# Nanobody variants against ribosomal protein uL18

The target is the bacterial large ribosomal subunit protein uL18: MKRKQMSHLRRKKRVRRKISGTSQRPRLSVNRSLKHIYAQIIDDENGKTLAHASSLSPELKGNTSEGGKVQVAQSVGQLIAQKAKEHQIEGVIFDRGGYLYHGRVKALAEAAREGGLKF

The starting nanobody, numbered sequentially along its chain: EVQLVESGGRLVRTGGSLRLSCAASGRTDGILLVGWFRQAPGKEREVVAAIDLLDGSTWHADFVKGRFTISRDNAKNTVYLQMNSLKPEDTAVYYCAAVSNTRDYEFEEYWGQGTQVTVSS

All structures and outcomes here are computational predictions, and none has been measured.

## The CDR loops against the target's sheet

The first candidate is Y105H, in CDR3. The tyrosine lies against target strand residues Q40 and I42, makes a backbone hydrogen bond to Q40, and bonds to the backbone of target G47. The change is predicted to destabilize the complex, so the starting design remains the parent. The histidine variant has no reliable pose, though its smaller, more polar ring may cover this patch less well.

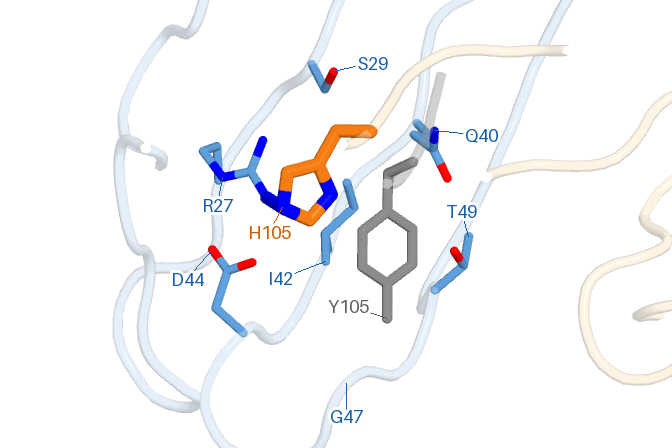
Y105H near target Q40, I42 and G47, with the old side chain in gray, the new one in orange and target residues in blue. These views use one predicted model apiece and draw its polar contacts as dashes; some don't hold up in repeat predictions, and the text doesn't count them.

D55Y/Y105F changes the same tyrosine along with a CDR2 aspartate that sits close to the like charge of target E59. The modelled interface improves, and this becomes the parent. Y55 rests on target H87, while F105 keeps the backbone bond and covers target Q40, I42 and G47. The hydroxyl at 105 seems dispensable and relief of charge repulsion may help, but the two effects cannot be separated.

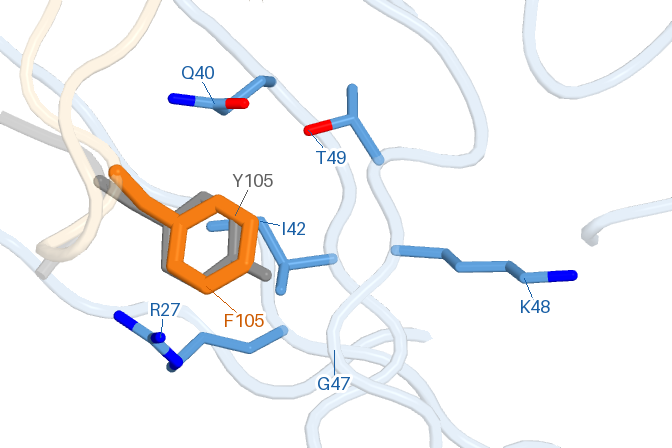
Y105F beside target Q40, I42 and G47.

L32V shortens a CDR1 leucine that leans on target H52. The modelled interface deteriorates, and leucine stays. Valine still touches H52, so the contacts alone do not explain the loss; perhaps its shorter, beta-branched shape fits the ring less closely.

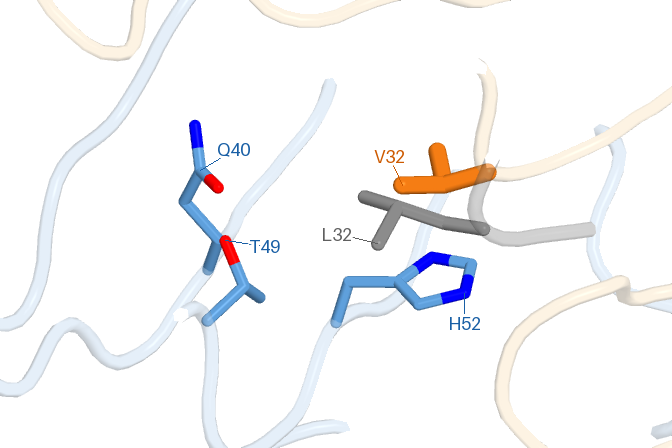
L32V with target Q40, T49 and H52.

F105N/F107W alters both the ring over target Q40, I42 and G47 and its neighbour, which lies along target Y38, A39 and Q40. The pair is predicted to destabilize the complex severely and is dropped. No dependable pose emerges. Asparagine gives up nonpolar surface and tryptophan adds bulk, and either could be responsible.

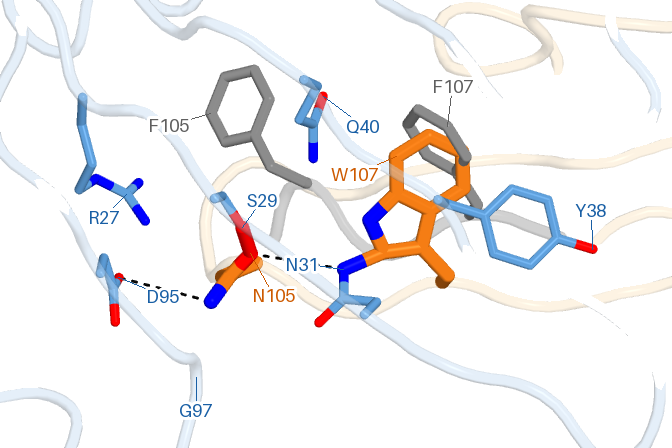
F105N/F107W near target N31, Y38 and Q40.

Y55W/F105N replaces F105 in the same way while enlarging the tyrosine that rests on target H87. The modelled interface deteriorates sharply, leaving the parent in place. Again the nanobody's position is uncertain. Suspicion falls on the shared asparagine, although it has arrived with a tryptophan each time.

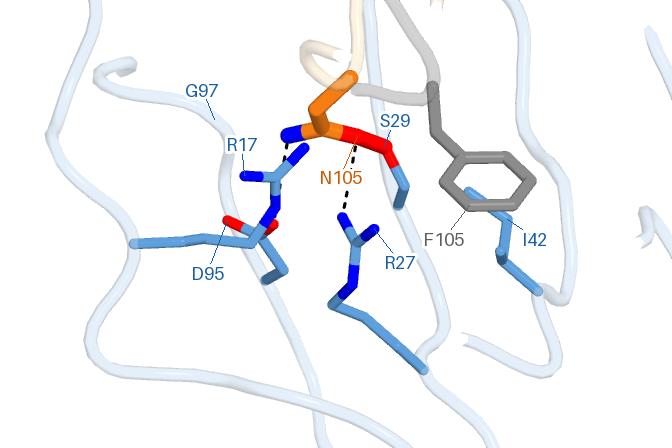
F105N, with the old binder laid onto the new pose, near target R27, S29 and I42.

F105Q/F107M puts flexible chains in place of the rings covering target Y38 through Q40, I42 and G47. This is predicted to stabilize the complex, and both changes carry forward. Q105 retains the backbone bond to target Q40 and hydrogen-bonds to target R16 and R27. M107 lies against target Y38 and Q40 with a backbone bond to target N31, which binder E106 now also touches. Position 105 can therefore be polar in this setting, perhaps because glutamine reaches partners that asparagine and histidine cannot, though methionine could account for the gain.

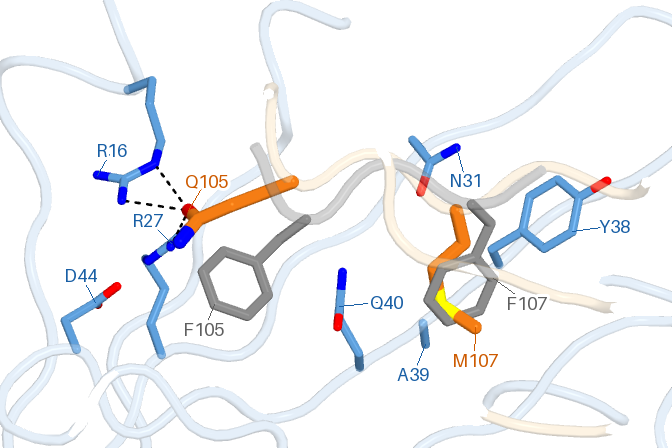
F105Q/F107M among target R16, R27, N31, Y38 and Q40.

D52T/Q105M changes two hydrogen-bonding residues: binder D52 pairs with target H52, and the Q105 side chain with target R16 and R27. A large destabilization is predicted, and neither change is kept. There is no trustworthy pose to inspect. Methionine cannot reproduce the amide's bonds, and threonine may be a poorer partner for the histidine.

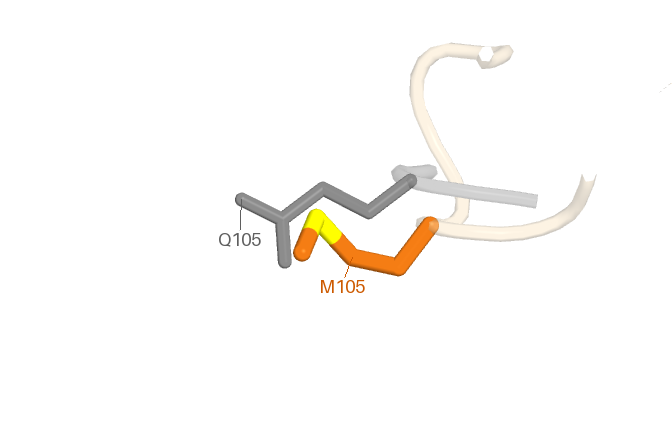
Q105M, with the old binder laid onto the new pose and no target residue close enough to draw.

## Around target K12, Q40 and H87

E106K reverses the charge of a CDR3 glutamate that touches target N31 and forms a salt bridge with target K12. The modelled interface improves greatly, making this the parent. K106 keeps the N31 contact without the salt bridge, while binder Q105 gives up its bond to target R16 and settles against target I42. These contacts do not readily explain so large a gain. One possibility is that releasing the tether to K12 lets the loop sit better on the sheet.

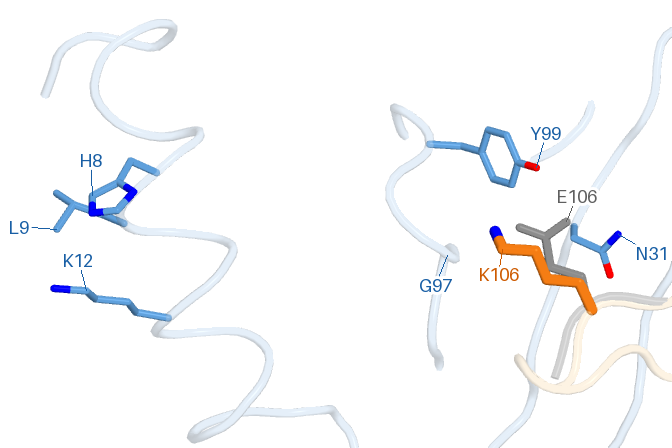
E106K near target H8, K12 and N31.

Next comes Y55F/Q105F. In the parent, Y55 touches target L50 and H87 and bonds to the L50 backbone, while Q105 bonds to target R27 and Q40 and touches target I42. The candidate is predicted to stabilize the complex and takes over as parent. F55 sits against target A51 and H87, and F105 covers target Q40, I42 and G47 with its backbone bond intact. Binder L32 loses its contact with target T49 and its backbone bond to target H52. Nonpolar packing plausibly outweighs the lost hydrogen bonds, though neither ring can be credited alone.

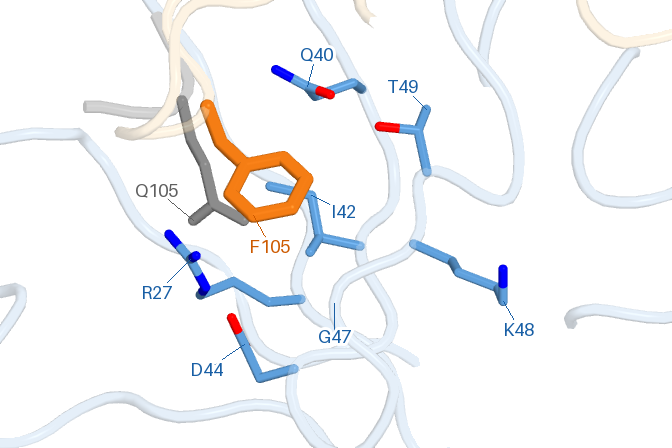
Q105F beside target R27, Q40, I42 and G47.

N101T/D104S changes an asparagine that hydrogen-bonds to target Q40 and T49, and an aspartate with no lasting target contact. Predicted stability is essentially unchanged, so the parent stays. T101 keeps only the bond to Q40, and S104 adds a backbone bond to target R16. Binder L32, L54 and M107 pick up contacts with target T49, H52 and A39, respectively. These gains may offset the lost bond.

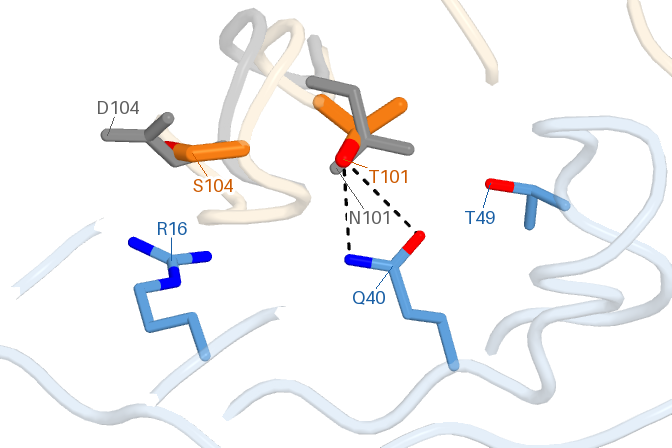
N101T/D104S with target R16, Q40 and T49.

F55L/D104E replaces the ring against target A51 and H87 and lengthens the unengaged aspartate. The modelled interface holds about level, and the changes are not adopted. L55 still reaches H87, while E104 finds no steady partner. This suggests that an aliphatic side chain can do much of the ring's work at 55.

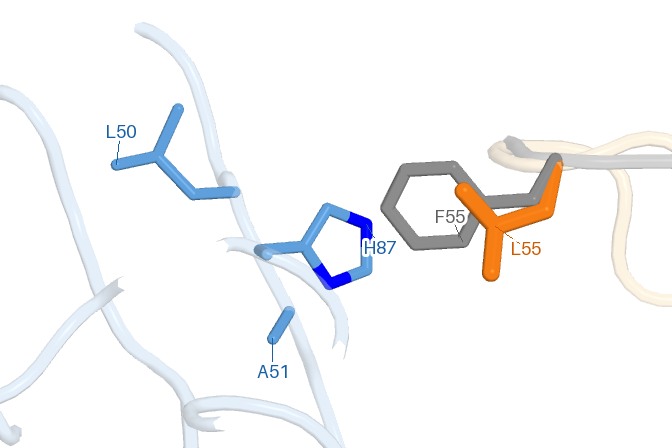
F55L beside target L50, A51 and H87.

## Around target H52 and the L56 to P58 loop

L32D/L54I changes the leucines that touch target H52 and T49, respectively. The complex is predicted to be strongly destabilized, and both leucines remain. The variant cannot be placed with confidence. Burying a carboxylate at 32 would probably be costly, and that position is already sensitive to valine, but the altered branching at 54 may contribute too.

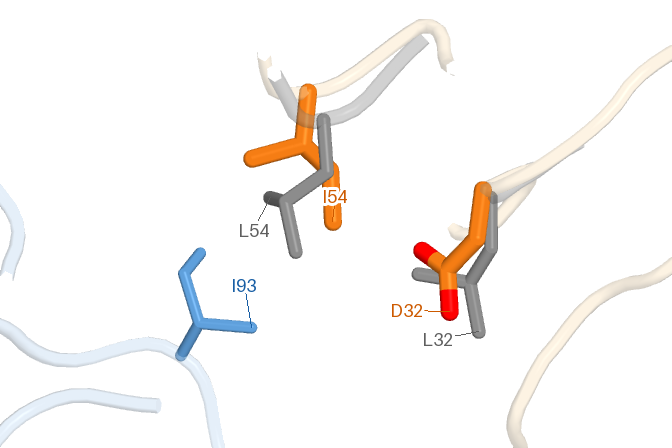
L32D/L54I, with the old binder laid onto the new pose, near target I93.

In D52T/E109Y, the outgoing aspartate bonds to target H52, and the outgoing glutamate bonds to target H36 while lying against it and target L56. The modelled interface deteriorates badly, so the parent is retained. With the pose unresolved, I can only infer that one or both acid–histidine pairings matter. Both candidates containing D52T fare poorly, but neither isolates it.

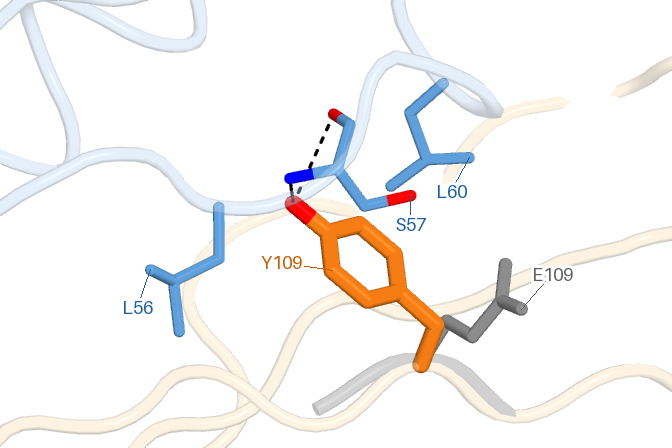
E109Y, with the old binder laid onto the new pose, near target L56, S57 and L60.

L33S/D104Q trims a CDR1 leucine resting on target P58 and neutralizes D104, which has no stable partner. The prediction hardly moves, and the parent stays. S33 only grazes target H52, and Q104 makes no persistent contact. Apparently neither the leucine's contact with the proline nor the charge at 104 contributes much.

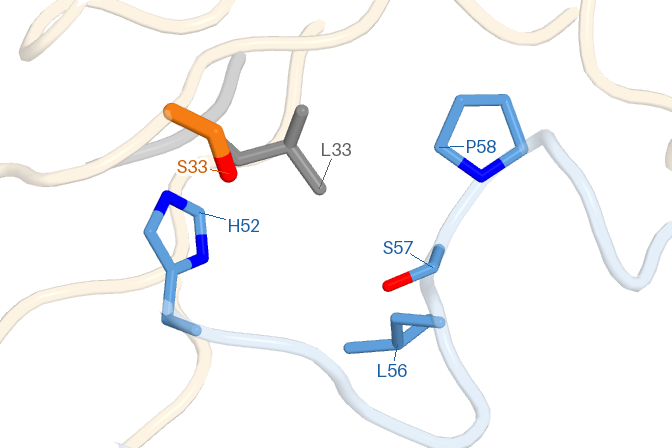
L33S near target H52, L56, S57 and P58.

## CDR3 along target H36 to I42

F105M/E109W replaces the ring over target Q40, I42 and G47, together with the glutamate that bonds to target H36 and touches target L56. It is predicted to destabilize the complex greatly and is set aside. M105 keeps the backbone bond to Q40, but its packing shrinks to I42. W109 lies against target Y38 and L56 and bonds to target S54, leaving H36 behind. The new contacts seem unable to repay what the two positions lose.

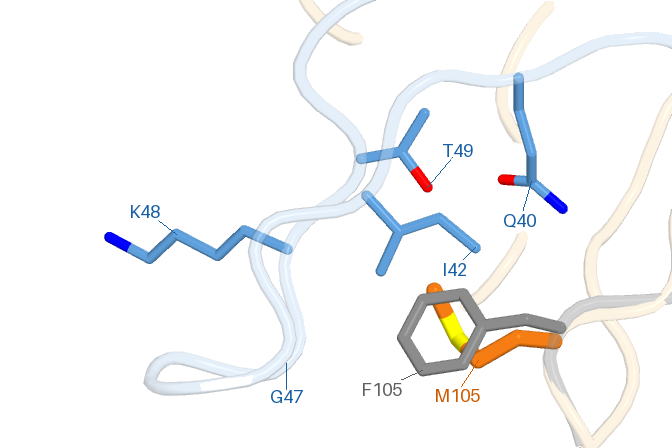
F105M beside target Q40, I42 and G47.

V99H/F105T changes that same ring and a valine nestled against target Y38 and L56. The modelled interface deteriorates steeply, and the parent is kept. H99 preserves the valine's contacts and bonds to target S54, while T105 holds the backbone bond but packs only against target I42. Binder L33 gains contacts with target H52, L56 and S57, whereas binder A50, L54 and E109 lose target P58, T49 and L56, respectively. This suggests a shift in how the nanobody sits, which either change could cause.

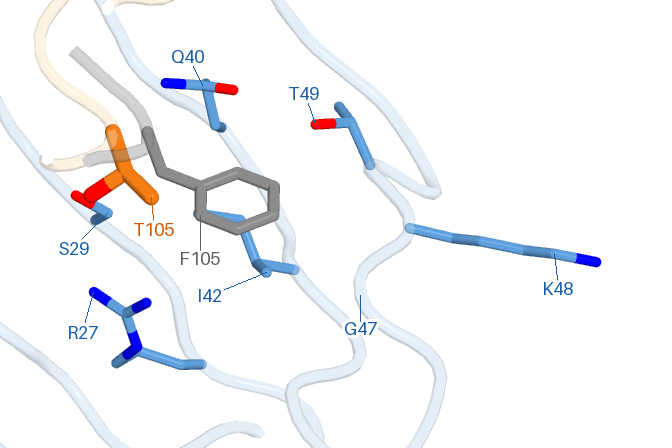
F105T near target Q40, I42, G47 and T49.

N101T/F105I puts beta-branched residues in place of the asparagine bonded to target Q40 and T49 and the ring spanning target Q40, I42 and G47. Destabilization is predicted, so neither change carries forward. T101 merely brushes Q40, and I105 keeps the backbone bond while packing against I42 alone. Since N101T is tolerated alongside D104S, losing the flat ring is the likelier cause, although the serine may have masked a cost there.

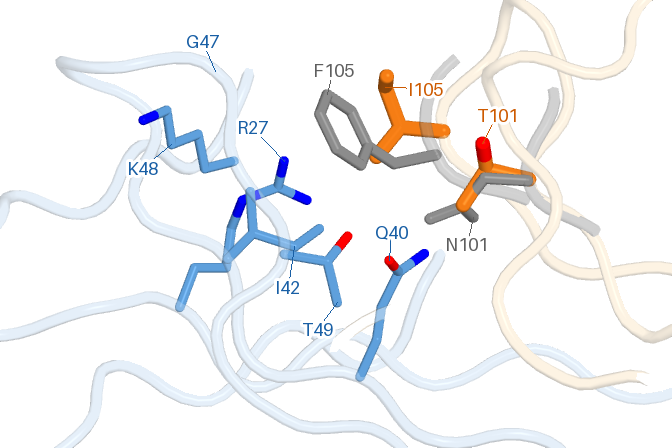
N101T/F105I with target Q40, I42, G47 and T49.

## The interface as a whole

The best design comes from the Y55F/Q105F candidate. It differs from the start by D55F/Y105F/E106K/F107M and is predicted to form a far more stable complex, with a confidently modelled interface.

Its sequence is: EVQLVESGGRLVRTGGSLRLSCAASGRTDGILLVGWFRQAPGKEREVVAAIDLLFGSTWHADFVKGRFTISRDNAKNTVYLQMNSLKPEDTAVYYCAAVSNTRDFKMEEYWGQGTQVTVSS

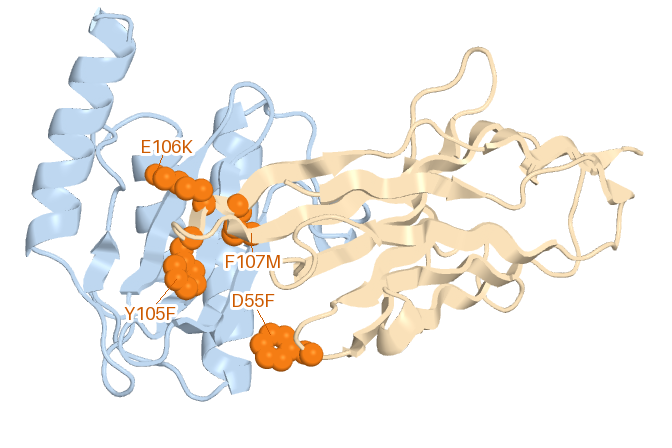
The whole final complex, with the target in pale blue, the binder in pale orange and the side chains that differ from the start as orange spheres.

The predictions favor a CDR3 laid along the target's sheet, with backbone bonds from binder 105 to target Q40 and from binder 107 to target N31. Phenylalanine suits 105, where it covers target Q40, I42 and G47, and glutamine is a workable alternative alongside the flexible methionine at 107. At 106, lysine is strongly preferred to glutamate despite the lost salt bridge, and this is the only gain traced to a single change. The best design also keeps a compact valine at 99 and a hydrogen-bonding asparagine at 101.

Around this core, the predictions favor leucine at 32 against target H52, an uncharged, hydrophobic side chain at 55 against target H87, and keeping binder L54. They also support retaining binder D52 and E109 as partners for target H52 and H36, though that evidence comes from paired changes. Binder positions 33 and 104 appear permissive.

They argue directly against valine at 32 and histidine at 105. With less certainty about the cause, they disfavor candidates carrying aspartate at 32, histidine at 99, a large aromatic at 109, or asparagine, methionine, threonine or isoleucine at 105.